# Mutating a minibinder against a Methylobacterium DUF6894 protein

An isoleucine on a strand of the target sits where the binder's first strand and second helix meet, touched by side chains from both. The target is a DUF6894 domain-containing protein from Methylobacterium, and the binder is a 93-residue miniprotein. None of these designs has been made or assayed; structures and binding outcomes alike are computed.

Target sequence: MARYFFDVHEAHSSIIDHEGVDCAEVSAVSEEALRALCEIAIDNPRKYLDQKLRIIVRDPGDEVVVTASLGLSLAWHAEDADARAA

Starting binder: MEETRNLEINGIEVEITLDEDNNTLRVIIYDPKGKIHKEKIEELKDLKEYAPEIKIEYLPGGYIDVIFIYDPEKVSASRFLYAVLGRLLEVSN

In silico complex, binder last:
């Protein structure tokens, strides 16, 4: 069991975790980071078309042990739309 | 069970307390330099569909105290916490 610190970063904002969360093993850390990314993004998905959301997890020694990121893309596939407009 | 987290959002001290037994999320922001826009804090009331009770107090010394009573039939504690954190990323922009 060790305490891990989950920092959140995006283009112009960050949340720095000064408290941390106790985790039984490192694999639980990565799953929590991935869950956090998805749960933050689901409430404003279009924001993450233009920037990435990153979580950086630090151990008690202030060493980065996990980095996870999320970015979204969206492409319209309207056949011949551009050709007909031209 | 009640969990408290001390965070720093864009250099601004924030304390979040999640009390799952009472469906309460409390956010205390210490903004003595006035970097947070109050209109962005008031936008937290847009979460009223998930949290029928939202109380915001602006206190002396630059403290902002926000209390949410969320509806566990509509949103889980974890989901609500992350929705609030996502909104807090925006408050100093």
């Amino acid at each position: 069991m060790a305490r891990y610190f989950f920092d959140v970063h995006e283009a112009h904002s960050s949340i720095i975790d000064h408290e941390g969360v106790d985790c039984a093993e490192v694999s639980a850390v990565s799953e929590e980071a991935l869950r956090a990314l998805c749960e933050i993004a689901i409430d404003n998905p279009r924001k993450y078309l233009d920037q990435k959301l990153r979580i950086i997890v630090r151990d008690p020694g202030d060493e980065v042990v996990v980095t996870a990121s999320l970015g979204l893309s969206l492409a319209w596939h309207a056949e011949d739309a551009d050709a007909r407009a031209a | 069970m009640e969990e408290t987290r001390n965070l720093e959002i864009n250099g601004i001290e924030v304390e979040i307390t999640l009390d799952e037994d009472n469906n309460t999320l409390r956010v205390i922001i210490y903004d003595p330099k006035g970097k947070i826009h109050k209109e962005k804090i008031e936008e937290l009331k847009d979460l009223k569909e998930y949290a029928p009770e939202i109380k915001i107090e602006y206190l002396p010394g630059g403290y902002i105290d926000v209390i949410f009573i969320y509806d566990p039939e509509k949103v889980s504690a974890s989901r609500f916490l992350y929705a609030v954190l996502g909104r807090l990323l925006e408050v100093s922009n």

That isoleucine is target I15, contacted by binder L7, I9, L85 and L89. Alongside it, binder N6, E8 and N10 make backbone hydrogen bonds with target S14, I16, H18 and E19. The binder's second helix also meets a helical, largely acidic surface: Y82 lies against target A36, E39 and I40, R79 forms a salt bridge with target D43, and E90 forms one with target K47.

Each step mutates the reference, meaning the best binder so far, and is compared with it.

## Step 1: T4->I + I9->V

The predicted binding call for T4->I + I9->V is a gain. On the first strand, position 4 grazes target E19 before and after, and the smaller V9 keeps the contact with target I15. Elsewhere, binder Y50 gains a hydrogen bond to target D43. That bond may contribute, but neither mutation can be credited alone. Both carry forward into the new reference.

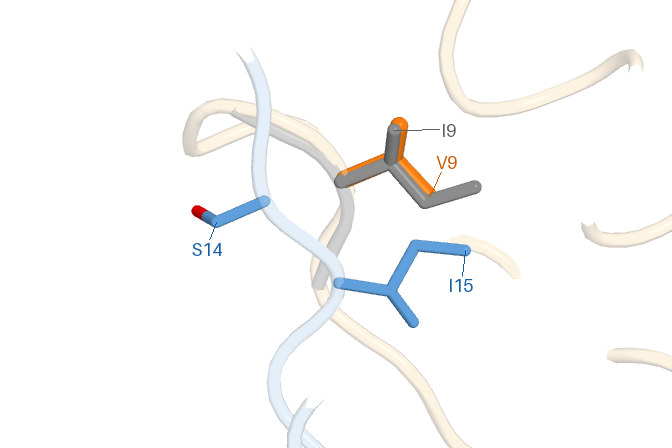
I9->V beside target S14 and I15, with the old side chain in gray, the new one in orange and target residues in blue. Throughout, dashed lines are the polar contacts of just the one model drawn; some don't hold up in repeat predictions, and the text doesn't count them.

## Step 2: E49->Y

Predicted binding with E49->Y holds about level. Neither glutamate nor tyrosine at this first-helix position makes a lasting contact with the target, which probably explains the indifference. The reference keeps E49.

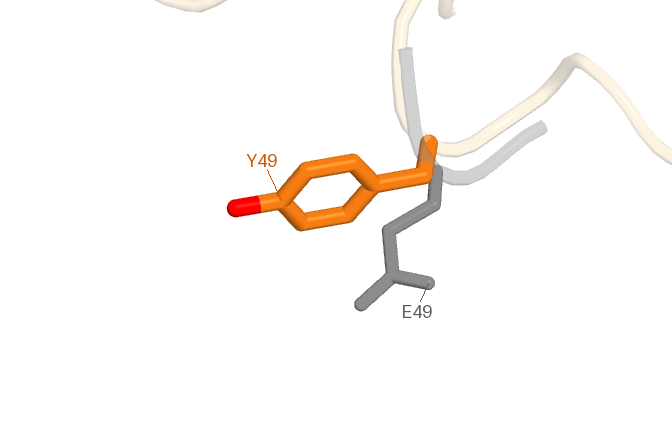
E49->Y, with no target residue near enough to draw.

## Step 3: L85->I

For this binder, L85->I is modelled as roughly binding-neutral. Leucine on the second helix rests against target I15, while isoleucine, branched nearer the backbone, only skims target I15 and I40. Close packing from this position seems dispensable. The mutation is not kept.

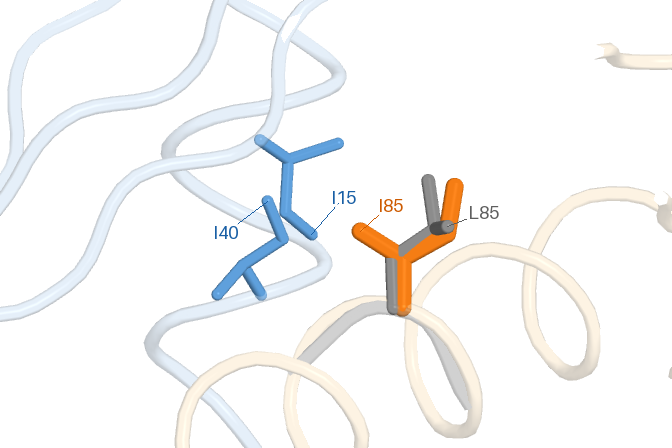
L85->I near target I15 and I40.

## Step 4: L85->K + R87->K

In the L85->K + R87->K variant, computed recognition of the target is about equal to that of the reference. K85 still lies against target I15, plausibly through the hydrocarbon stretch of its side chain, and position 87 has no persistent contact either way. Binder L89 loses target V8, while binder E90 loses both its packing against target K47 and its proximity to the like-charged target E10. These shifts may offset each other. The reference stands.

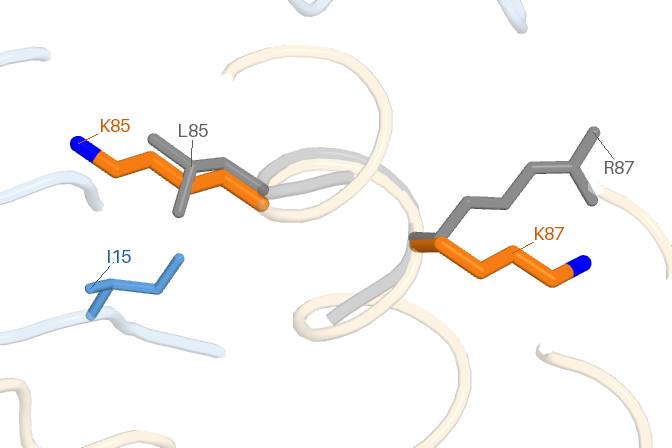
L85->K + R87->K, shown with target I15.

## Step 5: R79->V + L89->Y

R79->V + L89->Y leaves the predicted hold on the target far looser. The variant cannot be placed reliably, so only the old contacts offer clues. R79 pairs with target D43, and L89 nestles among target V8, E10, S13, S14 and I15. Valine cannot make the salt bridge, and tyrosine may be too large for the leucine's niche, but the effects are not separated here. Both are dropped.

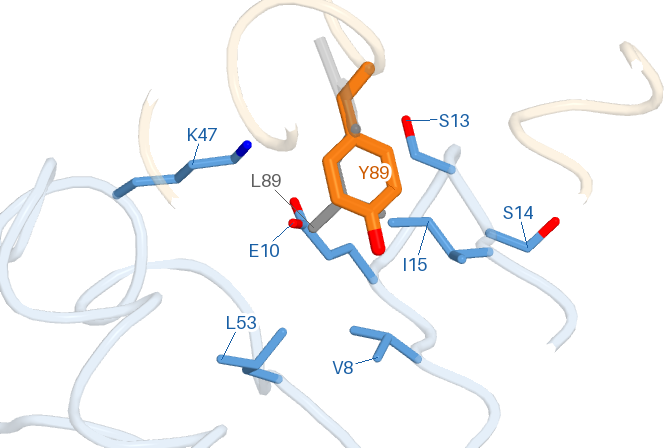
L89->Y among target V8, E10, S13, S14, I15, K47 and L53.

## Step 6: G61->E + Y82->R + L85->Q + E90->D

G61->E + Y82->R + L85->Q + E90->D — predicted call: little difference. R82 replaces the tyrosine's hydrogen bond to target E32 with a salt bridge, keeping target A36 and E39 but losing I40. Q85 only brushes target I15. D90 retains the salt bridge to target K47 and remains near target E10, while loop position 61 stays off the interface. Better charge pairing may balance the reduced packing. Nothing carries forward.

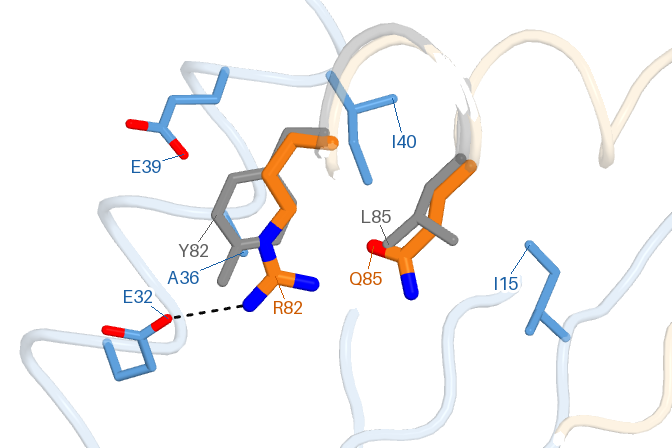
Y82->R + L85->Q with target I15, E32, A36, E39 and I40.

## Step 7: Y82->E

The computed binding call for Y82->E is a large loss. Tyrosine hydrogen-bonds to target E32 and covers target A36, E39 and I40; with glutamate, no dependable complex emerges. The likely cause is repulsion from target E32 and E39, which fits the tolerance of positively charged arginine in step 6. The reference is unchanged.

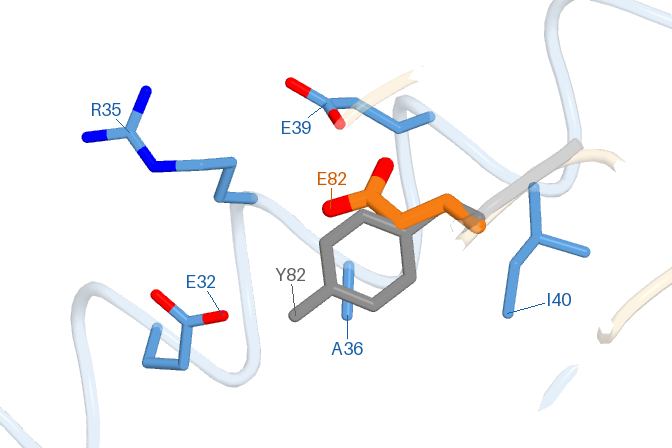
Y82->E overlaid on the reference pose, near target E32, R35, A36, E39 and I40.

## Step 8: R5->F + R79->Y + A83->K + N93->S

Predicted binding with R5->F + R79->Y + A83->K + N93->S worsens sharply, and the binder's placement becomes uncertain. In the reference, R5 lightly touches target E19 and V21, A83 target D43, and N93 target H12 and S13. Only R79 is firmly engaged, with target E39 and D43. A rigid ring may fit poorly there, though any of these mutations could contribute. All are discarded.

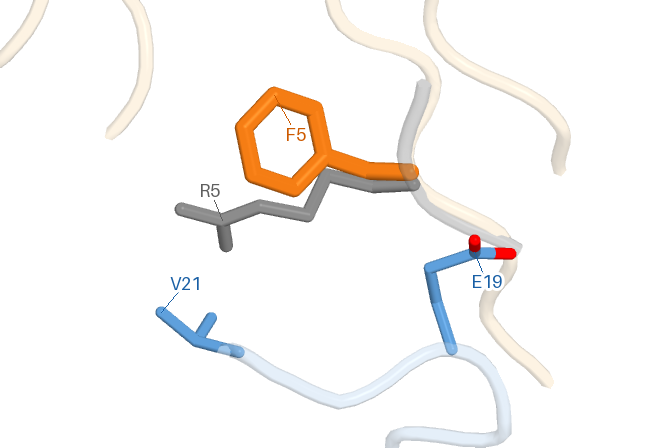
R5->F overlaid on the reference pose, beside target E19 and V21.

## Step 9: R5->F + N6->E + P60->D + Y82->H

For this binder, R5->F + N6->E + P60->D + Y82->H is predicted to hinder binding severely. No trustworthy bound arrangement results. Binder N6 normally pairs with the backbone of target H18 and E19 and also hydrogen-bonds to E19, so a glutamate here could be repelled. Histidine may also fail to replace the contacts of Y82, whereas P60 has no regular contact to lose. R5->F recurs from step 8 but is not isolated. None is kept.

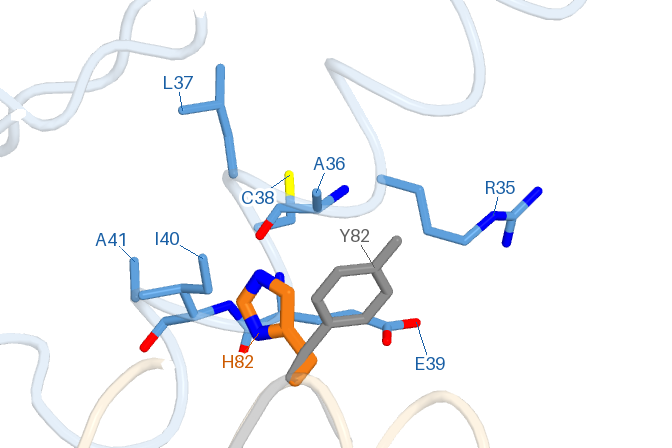
Y82->H overlaid on the reference pose, facing target R35, A36, E39, I40 and their neighbours.

## Step 10: V9->W + L89->I

In the V9->W + L89->I variant, modelled recognition is far poorer than in the reference, with no well-defined docking. V9 and L89 both contact target I15, from the strand and the helix respectively. Tryptophan may overfill that junction, and isoleucine may not match the leucine's fit near target V8 and S13. Either could be responsible, and the reference keeps V9 and L89.

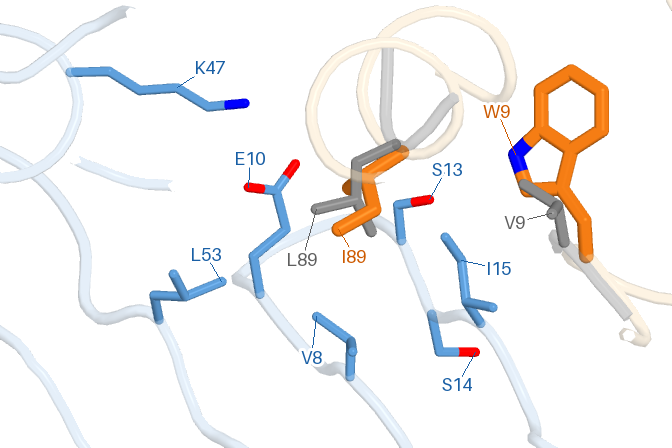
V9->W + L89->I with target V8, E10, S13, S14, I15, K47 and L53.

## Step 11: I4->L + N10->M

I4->L + N10->M leaves the expected grip on the target much looser, and the bound geometry is unresolved. I4 has only a glancing contact with target E19. N10, in the loop after the first strand, hydrogen-bonds to target S13 and the backbone of S14. Methionine lacks the asparagine's amide, making position 10 the likelier cause. Neither mutation is retained.

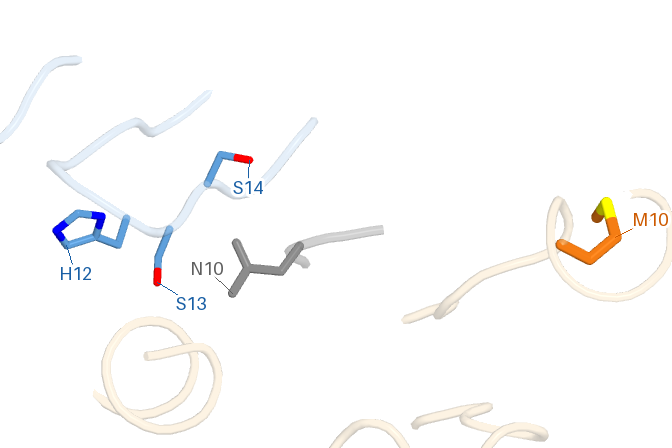
N10->M overlaid on the reference pose, beside target H12, S13 and S14.

## Step 12: L7->R + L89->I

L7->R + L89->I — computed call: far worse. The model finds no convincing way to seat this variant. L7 lies against target I15 and D17; arginine could in principle pair with the aspartate, but it also brings length and charge into a nonpolar cluster. L89->I is shared with step 10, which raises suspicion without settling blame. The reference stands.

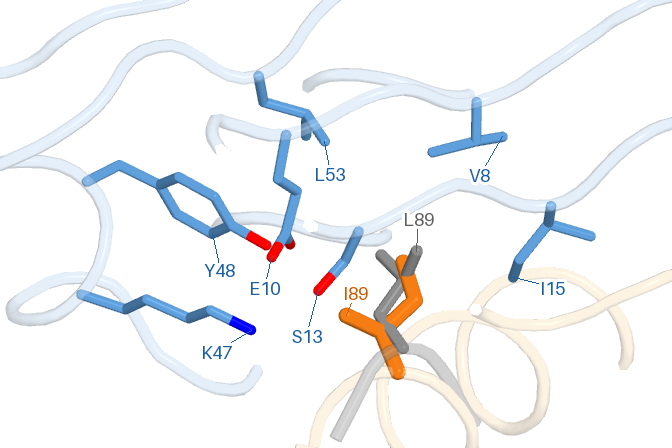
L89->I among target V8, E10, S13, I15, K47, Y48 and L53.

## Step 13: I4->K + N10->T

The predicted binding call for I4->K + N10->T is a heavy loss, with a complex too uncertain to read. Threonine can hydrogen-bond, but it is shorter than asparagine and may not reach target S13 and S14 in the same way. As in step 11, the peripheral position 4 changes too, so the case for N10 remains an inference. Both mutations are dropped.

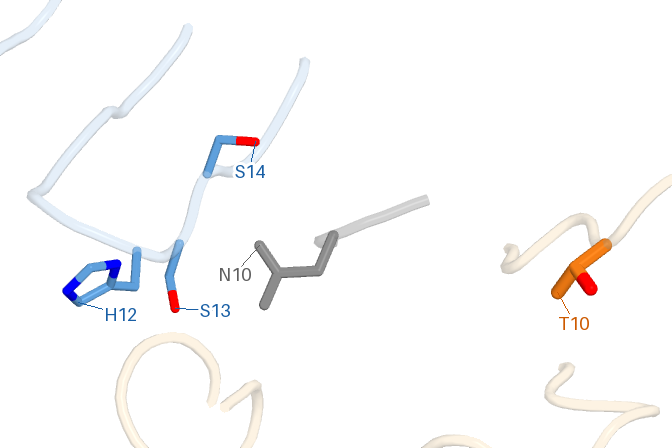
N10->T overlaid on the reference pose, with target H12, S13 and S14.

## Step 14: R79->A

Modelled binding with R79->A holds roughly steady. Alanine gives up the salt bridge to target D43 and only grazes target E39. Binder Y50 also loses its hydrogen bond to D43, and binder L89 its contact with target V8. However, binder A83 now sits against target D43 and binder R87 takes over the salt bridge, apparently compensating. Losing R79 is therefore unlikely to explain steps 5 and 8 by itself. The reference keeps the arginine.

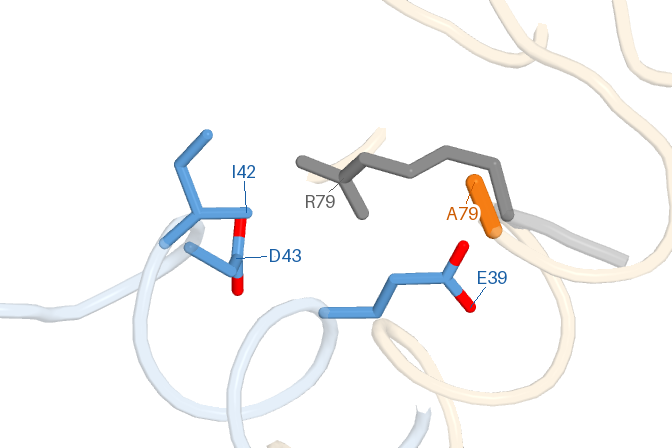
R79->A facing target E39, I42 and D43.

## Step 15: Y50->K + G86->F

For this binder, Y50->K + G86->F is expected to hinder binding greatly, and no reliable placement is found. Y50 leans on target D43 and hydrogen-bonds to it, although lysine could suit that acid too. G86 just reaches target I40. A glycine facing the target often leaves little room, so a clash from phenylalanine is plausible but unproven. Neither carries forward.

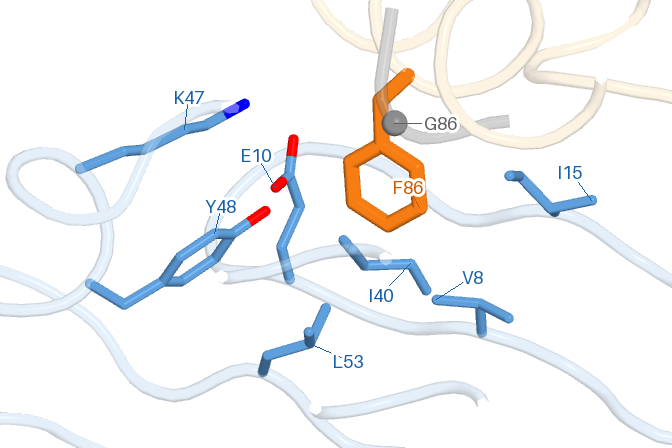
G86->F with target V8, E10, I15, I40, K47, Y48 and L53.

## Step 16: M1->G + G61->E + S78->D + L85->K

In the M1->G + G61->E + S78->D + L85->K variant, predicted recognition is improved over the reference. Positions 1 and 61 make no sustained contact, and K85 preserves the packing against target I15. Position 78 trades a faint contact with target E39 for one with target R35, whose charge complements aspartate. That attraction may help, but such light contacts do not clearly explain the gain. The whole set enters the new reference.

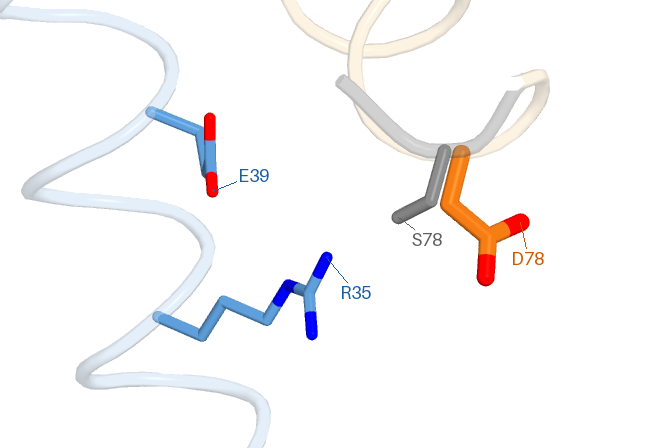
S78->D near target R35 and E39.

## Step 17: Y82->N

Y82->N leaves the computed hold on the target tighter. Asparagine gives up the tyrosine's contacts with target E32 and I40, stays against target A36 and E39, and adds a hydrogen bond to E39. Binder R79 meanwhile loses a salt bridge to that same glutamate. A compact, neutral hydrogen-bond donor seems to suit this acidic surface, in contrast to the carboxylate of step 7. N82 joins the reference.

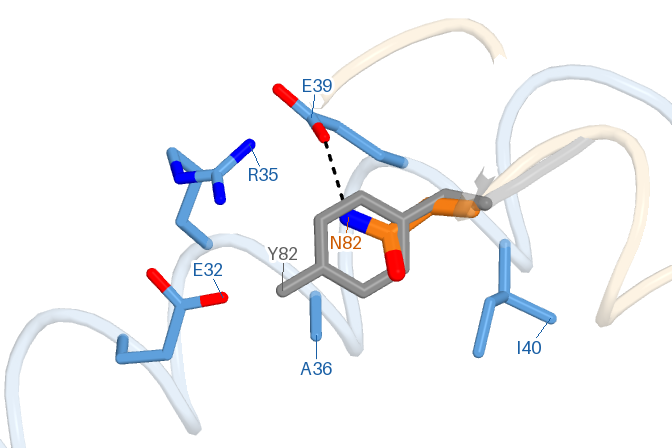
Y82->N facing target E32, R35, A36, E39 and I40.

## Step 18: I4->S

I4->S — predicted call: no clear difference. Serine skims target E19 just as isoleucine does. This tolerance supports N10 as the sensitive position in steps 11 and 13, although leucine and lysine are not tried alone at position 4. The reference keeps I4.

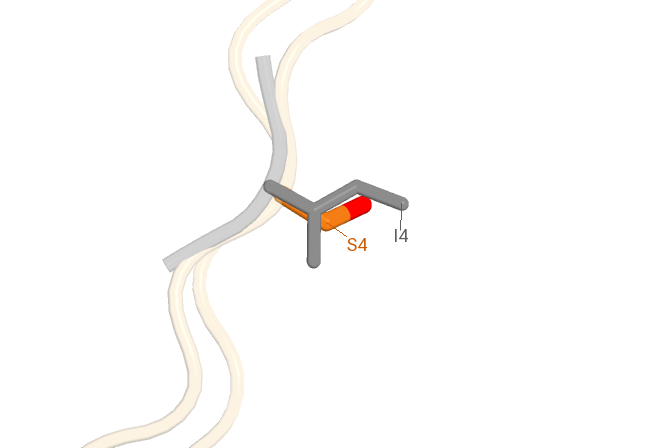
I4->S, with no target residue within drawing range.

## The resulting design

The best design overall comes from step 17 and is predicted to bind far better than the start. It carries M1->G + T4->I + I9->V + G61->E + S78->D + Y82->N + L85->K, and its interface is modelled with confidence.

Final binder: GEEIRNLEVNGIEVEITLDEDNNTLRVIIYDPKGKIHKEKIEELKDLKEYAPEIKIEYLPEGYIDVIFIYDPEKVSADRFLNAVKGRLLEVSN

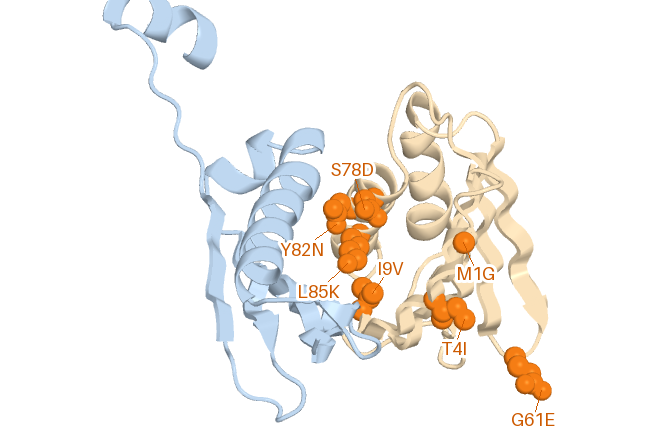
The whole final complex, with the target in pale blue, the binder in pale orange and side chains that differ from the start as orange spheres.

## What this target wants

The predictions favor a binder strand that pairs with the target backbone from S14 to E19 through N6, E8 and N10. Asparagine looks especially well suited to position 10, beside target S13 and S14. Around target I15, they favor moderately sized aliphatic side chains: L7, V9 and L89. Binder position 85 is more permissive, accepting isoleucine and, in combinations, lysine or glutamine.

Against the target's acidic helix, the predictions favor hydrogen-bond donors and positive charge: N82 for target E39, and Y50 and R79 for target D43, with R87 able to stand in. An acid at binder position 90 pairs with target K47.

The clearest thing to avoid is glutamate at binder position 82. Large aromatics at 9, 86 or 89, isoleucine at 89, arginine at 7, glutamate at 6, phenylalanine at 5 and replacements of N10 all accompany large predicted losses, but only alongside other mutations, so each is a suspected liability rather than an established one.